The target was a phage protein from bacteria, or possibly one domain of it: MKNIINGKVYDTETAELICSYKYGYEGDFRYVYEALYKSYNGQFFIEYKGGAMSKYSEITGPNEAFGGSGIRLIDEDEARDFIESNGSTEDYVKAFGEPEEG

The starting binder was a nanobody of 123 residues: QVKLEESGGGSVQAGGSLRLSCAASGHTDEDYPMGWFRQVPGKEREGVARILRITGIIWYADSVRDRFTISQDNAKNTVYLQMNSLKLEDTAIYYCTLIPLDDPSYYYSNYVWGQGTQVTVSS

In silico complex, binder last:
């Protein structure tokens, strides 16, 4: 998937996939897919897909909803939360390098 | 005790149209949503369209956007699926459902299901 956002290109084929999240399956109205990427310039973004009853639904009329897909930019705090919820320690290292000892 | 009976399936060439009907019999409440699912053998059932009949709120799968339209005739306890611009990938068994209000996340464990009607799209 490739989008232009604020005059810059974001492309899932050239960015590094960090980790992903999936709820349900494709065909479920509540389906959610989110994949966290880091561009070579260090920008985090989410490739998303969702069903008509998901947080990614698109409302196109007064009473109609559809599924949605796209790319959204996120900051480091959201990327960190996403990896801590959905990824492994190796995924964290891909995004931020070696963590400090707790 | 609610029964759902689908009709209107059949064979059609790609680009063609079909209209499915689903009549509910028994005691039904228009508060319960109705919808259409489809299944290709060996795959999970896919939600196609859902209507909350009392309010008219409609949900569609993205794969049928601008091609399929769900509608209702509450006097007949019937929902319709108008399928236009049919594609080969629309070939499936189409099931009508009546959906319990208290379980919106469960497509098949608590739903009332029809027996299904075959739709076949050929090139």
């Amino acid at each position: 998937m490739k989008n232009i956002i604020n005059g810059k290109v974001y492309d899932t084929e050239t960015a590094e996939l960090i980790c992903s999240y999936k709820y349900g399956y494709e065909g479920d109205f509540r389906y959610v897919y989110e994949a966290l990427y880091k561009s070579y310039n260090g920008q985090f973004f989410i490739e998303y897909k969702g069903g008509a009853m998901s947080k990614y639904s698109e409302i196109t009329g007064p009473n109609e909803a559809f599924g949605g897909s796209g790319i959204r930019l996120i900051d480091e705090d959201e990327a960190r939360d996403f990896i801590e919820s959905n990824g492994s320690t190796e995924d964290y290292v891909k995004a931020f390098g070696e963590p400090e000892e707790g | 005790q609610v029964k759902l009976e689908e009709s209107g399936g059949g064979s059609v060439q790609a680009g063609g149209s079909l209209r499915l009907s689903c009549a509910a019999s028994g005691h039904t409440d228009e508060d319960y949503p109705m919808g259409w699912f489809r299944q290709v053998p060996g795959k999970e059932r896919e939600g196609v369209a859902r209507i909350l009949r009392i309010t008219g709120i409609i949900w569609y799968a993205d794969s049928v956007r601008d091609r399929f339209t769900i509608s209702q005739d509450n006097a007949k306890n019937t929902v319709y699926l108008q399928m236009n611009s049919l594609k080969l990938e629309d070939t499936a068994i189409y099931y009508c459902t009546l959906i319990p209000l208290d379980d919106p996340s469960y497509y098949y464990s608590n739903y009332v299901w029809g027996q299904g009607t075959q739709v076949t799209v050929s090139s």

The site combined strand and loop. Target residues Y23, I59, T60 and E64 to F66 lay in strands, while G24, Y25, G27 to R30, A52, M53, N63 and G67 lay in loops. Nanobody positions are numbered sequentially along the chain, without an antibody numbering scheme. All structures and binding effects described here were computed, and none was measured. Each step made one mutation in the best design so far, beginning with a nanobody that could not be placed reliably on the target.

Step 1 was I58P, in the binder's CDR2, where the isoleucine had no contacts that could be trusted. Predicted affinity fell, and the placement remained uncertain. Proline restricts the backbone and lacks an amide hydrogen, either of which may have been a handicap.

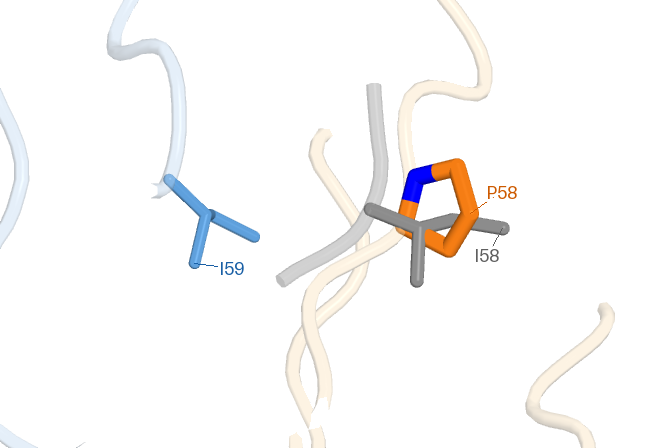
I58P near target I59, with the old binder laid onto the new pose, the old side chain gray, the new one orange and target residues blue. These views use one predicted model apiece and draw its polar contacts as dashes; a bond that most other predictions lack is treated as absent in the text.

Step 2, I58V, shortened the same isoleucine by one carbon while keeping its branched shape. The variant was inferior by the score. With the binding mode still unresolved, no contact could account for the loss.

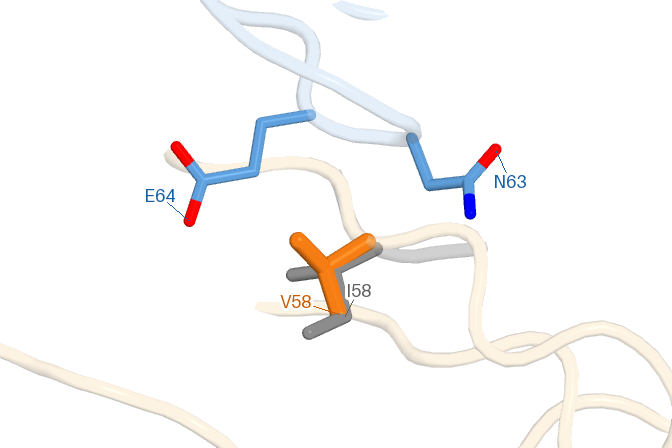
I58V beside target N63 and E64.

Step 3 moved to CDR3 with Y108H, replacing a tyrosine whose partners were likewise unknown. Predicted affinity was essentially unchanged. The smaller ring did not settle the complex, and the starting design was retained.

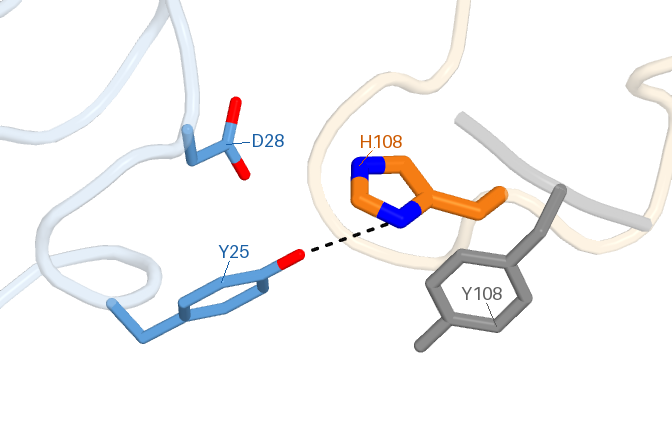
Y108H beside target Y25 and D28.

Step 4, I58H, exchanged the isoleucine, still without defined partners, for a polar ring. The mutation was expected to reduce affinity. Again there was no dependable structure from which to read a cause.

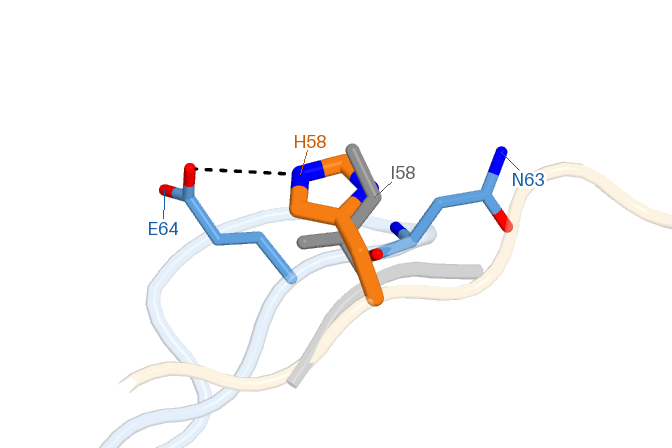
I58H beside target N63 and E64.

Step 5 was W59F, at the neighbouring CDR2 position, where the tryptophan had no established contacts. Predicted affinity rose, and this became the best design so far. The nanobody now took up a well-defined position, with F59 resting against target A52, M53 and A65. These side chains offer a nonpolar surface, which a compact aromatic ring probably fitted more easily than the broad indole.

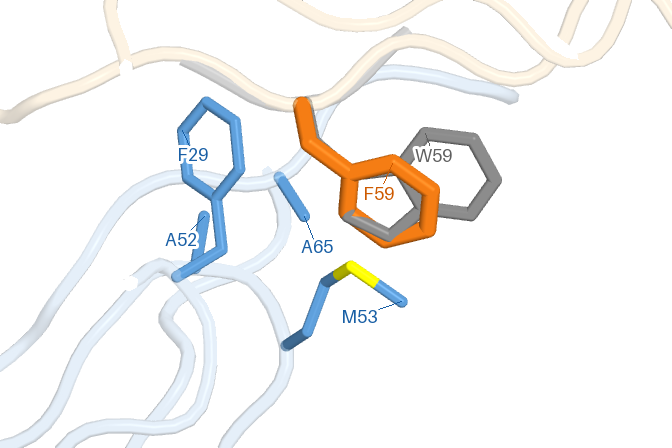
W59F with target F29, A52, M53 and A65.

Step 6, I57G, removed a CDR2 side chain that only grazed target N63. Predicted affinity fell sharply, and the complex lost its defined arrangement. So light a contact hardly explained the size of the effect; the added flexibility of glycine may have unsettled the loop.

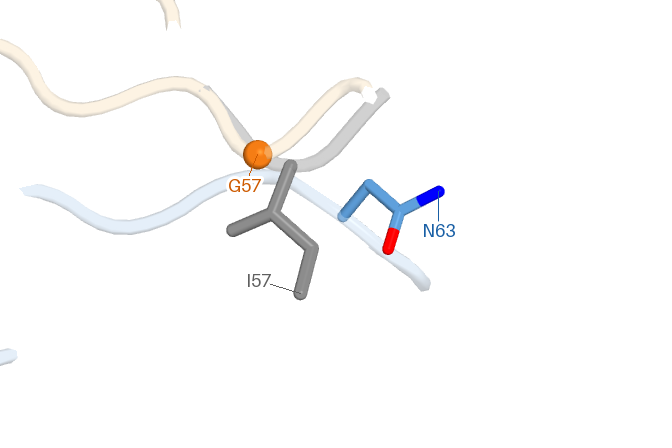
I57G beside target N63.

Step 7 was S105D, at a CDR3 serine with no lasting contact with the target. The score hardly moved, and the mutation was not kept. The aspartate found no stable partner either, so its charge apparently went unused, even with target R30 in the vicinity.

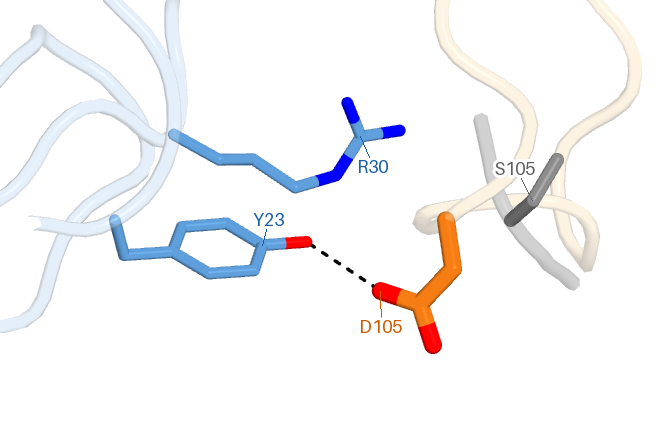
S105D with target Y23 and R30.

Step 8 was I58K. In the complex as now modelled, the backbone of I58 was hydrogen-bonded to the backbone of target N63 and A65, as in the pairing of β-strands. Predicted affinity held level. The lysine preserved those bonds and lay against target E64, while binder Y106 lost its contact with target R30. A positive charge may have been tolerable beside the glutamate, but no salt bridge appeared, and the isoleucine stayed.

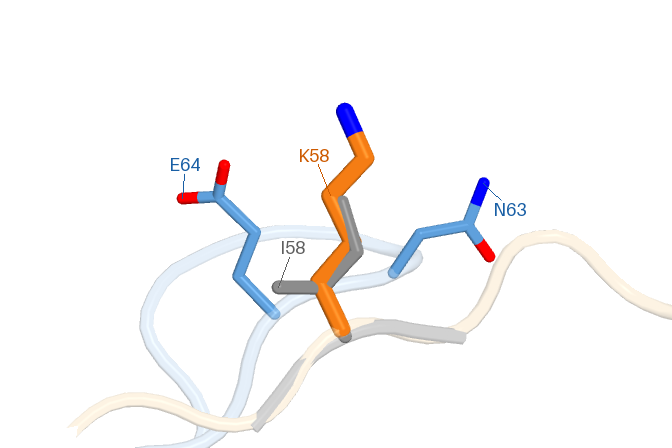
I58K beside target N63 and E64.

Step 9, I57M, returned to the isoleucine that brushed target N63. The mutation was expected to enhance affinity and was carried forward alongside W59F. Methionine lay along target N63, E64 and A65, although binder Y106 again parted from target R30. Its long, unbranched and uncharged side chain could plausibly follow the target strand where the stiffer isoleucine could not reach.

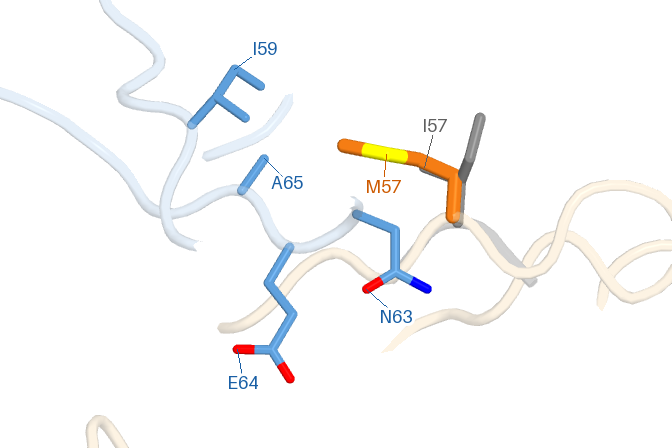
I57M with target I59, N63, E64 and A65.

Step 10, F59W, restored the original tryptophan in place of the phenylalanine that sat on target A52, M53 and A65. The result was inferior by the score. Tryptophan kept A52 and M53 and reached target F29 but gave up A65, and elsewhere binder R65 formed a salt bridge with target E58. These additions evidently did not compensate, which agreed with step 5 in suggesting that the smaller ring fitted better.

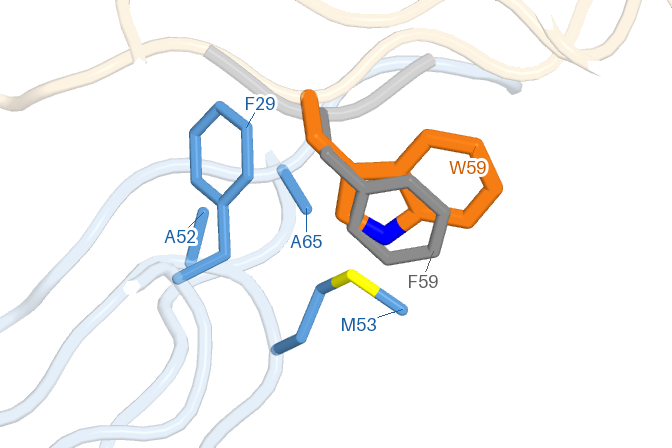
F59W with target F29, A52, M53 and A65.

Step 11 was Y108E, replacing a tyrosine that was hydrogen-bonded to target Y25. Predicted affinity stayed about the same, and the tyrosine was retained. Glutamate also bonded to Y25 and leaned against it, but came close to the like charge of target D28. Binder F59 gained a contact with target F29, while the backbone of binder R45 lost its hydrogen bond to Y25. Gains and losses may have cancelled at a position that had also tolerated histidine.

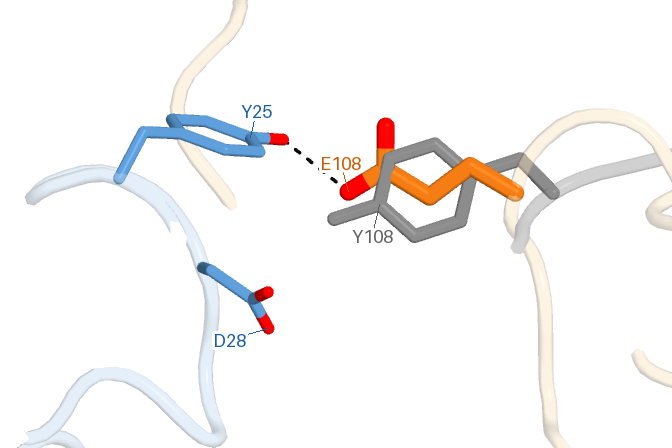
Y108E beside target Y25 and D28.

Step 12, I58Y, put a large ring on the residue whose backbone paired with target N63 and A65. Predicted affinity fell. The pairing survived and the tyrosine met target E64, while binder F59 and Y106 picked up target F29 and Y23, respectively. However, binder E44 left target Y25, E46 left G27, and M57 left A65. The ring may have shifted the nanobody on the site.

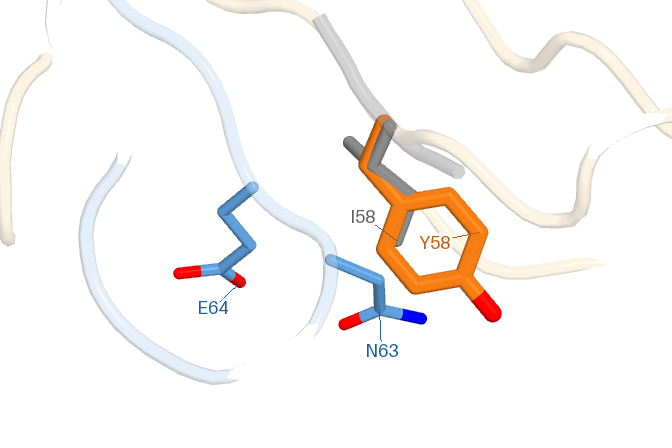
I58Y beside target N63 and E64.

Step 13 was I58T, which offered a small polar side chain at the same backbone-paired position. This was expected to reduce affinity. Threonine kept the pairing and even added a hydrogen bond to the backbone of target N63, so the contacts did not explain the decline. An extra hydrogen bond need not pay, since polar groups must give up water to form it.

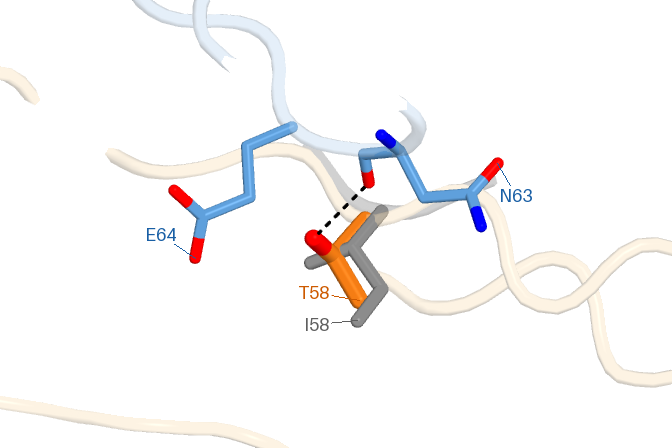
I58T beside target N63 and E64.

Step 14, P104S, replaced a CDR3 proline that rested against target R30. There was no appreciable change in predicted affinity, and the proline stayed. Serine made no persistent contact, and binder Y108 lost its hydrogen bond to target Y25, but binder D103 formed a salt bridge with R30. The loop seemed able to trade one way of engaging the arginine for another.

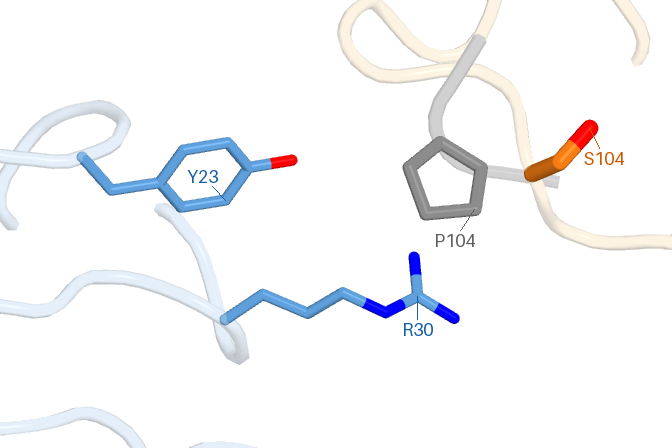
P104S with target Y23 and R30.

Step 15 was M57R, at the methionine lying along target N63, E64 and A65. The variant was far inferior by the score. Arginine made only glancing contact with N63 and no salt bridge with E64. Binder D62 also lost its hold on target G67, though F59 reached target F29 and binder R65 paired with target E58. Length alone was apparently insufficient, perhaps because a charged group is costly to press against this strand.

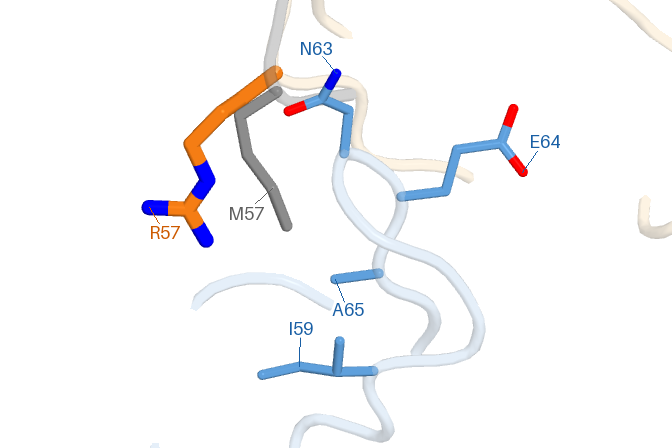
M57R with target I59, N63, E64 and A65.

Step 16, I58F, again altered the residue held by its backbone to target N63 and A65. Predicted affinity dropped. Phenylalanine maintained the hydrogen bonds and touched N63 and E64, while binder F59 gained target F29 and Y106 regained target R30. The contacts gave no clear reason for the loss. As with tyrosine, adding aromatic surface here brought no benefit.

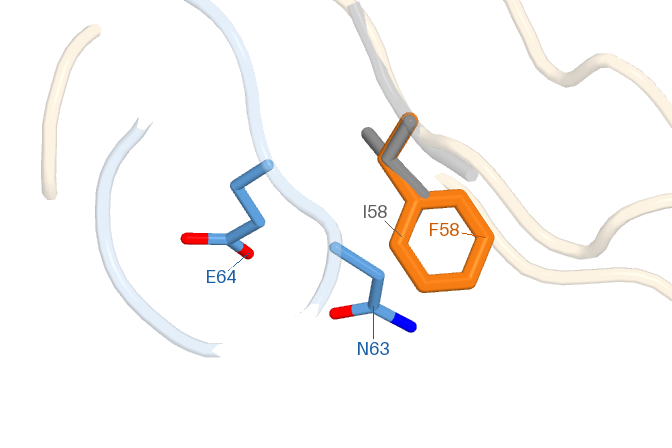
I58F beside target N63 and E64.

Step 17, M57E, substituted an acid for the methionine that covered target N63 to A65. It was expected to reduce affinity greatly, and the nanobody could no longer be placed with confidence. Repulsion from target E64 may have contributed, but since arginine had also fared badly, the loss of an uncharged packing surface was the more general interpretation.

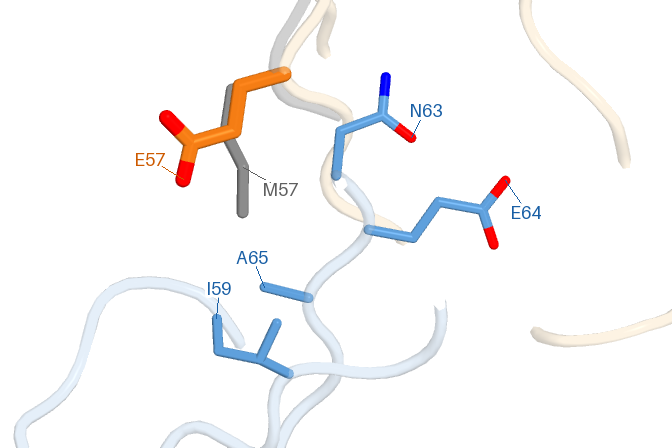
M57E with target I59, N63, E64 and A65, the variant laid onto the earlier design's pose.

Step 18 was F59I, replacing the ring on target A52, M53 and A65 with a branched aliphatic group. Predicted affinity fell steeply, and no reliable binding mode remained. Hydrophobicity was seemingly not enough. Taken with the tryptophan results, this suggested that the patch called for a flat ring of moderate size.

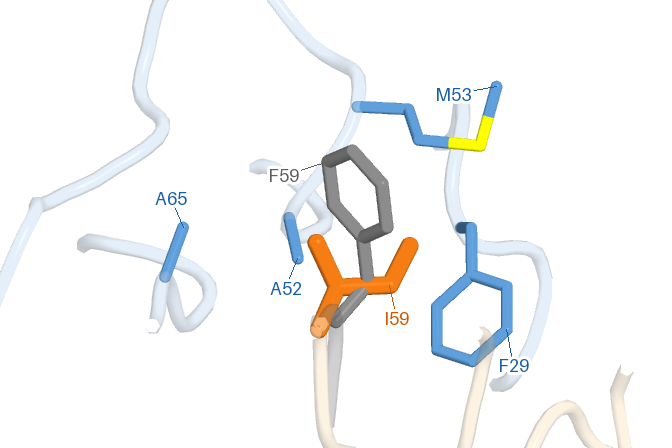
F59I with target F29, A52, M53 and A65.

Step 19, Y106F, removed the hydroxyl from a CDR3 tyrosine that had no consistent contact in the best design so far. Predicted affinity rose, and the mutation was kept. Phenylalanine settled against target Y23, G24, Y25, D28 and R30. Binder F59 also reached target F29, the backbone of D103 bonded to R30, Y108 bonded to D28, and binder R50 was no longer close to the like charge of R30. Without a hydroxyl to accommodate or strip of water, the ring could probably enter this loop more fully and bring its neighbours into place.

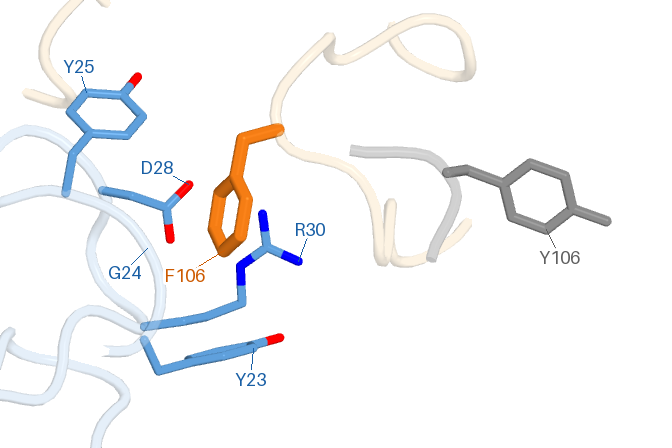
Y106F with target Y23, G24, Y25, D28 and R30, the old binder laid onto the new pose.

The best design overall carried W59F, I57M and Y106F. It was far superior to the start by the score and had a confidently modelled interface. Its sequence was: QVKLEESGGGSVQAGGSLRLSCAASGHTDEDYPMGWFRQVPGKEREGVARILRITGMIFYADSVRDRFTISQDNAKNTVYLQMNSLKLEDTAIYYCTLIPLDDPSFYYSNYVWGQGTQVTVSS

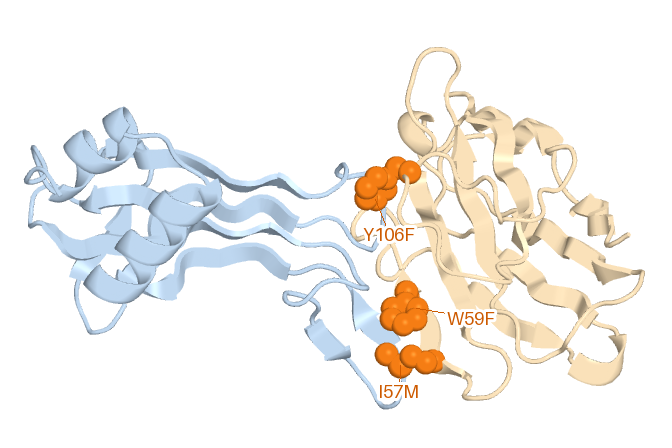
The whole final complex, with the target pale blue, the binder pale orange and the side chains that differ from the start as orange spheres.

Along the target strand, the predictions favored backbone pairing supported by uncharged side chains. Binder I58 and Y60 supplied the pairing with target N63 and A65, with a further hydrogen bond from the backbone of G56 to N63. Position 57 did best with a flexible methionine along N63 to A65, and position 59 with phenylalanine on F29, A52, M53 and A65. Around the target loop, the preference was for a nonpolar ring at binder position 106, flanked by hydrogen bonds from D103 to R30 and from Y108 to Y25 and D28.

The framework took part as well, although it was never varied. Binder E44 to G47 met target Y25 and G27, while Y60, D62 and R65 covered target E64 to G67. From CDR2, R50 rested on target F29 and M53.

The predictions argued most strongly against glycine or a charge at position 57 and isoleucine at 59, and also against tryptophan at 59 and a hydroxyl on the ring at 106. Position 58 was best left as isoleucine, which only lysine matched. The substitutions tried at 104, 105 and 108 were tolerated without gain. New contacts often appeared in variants that scored worse, so what this target appeared to reward was the close fit of a few uncharged side chains around a paired backbone.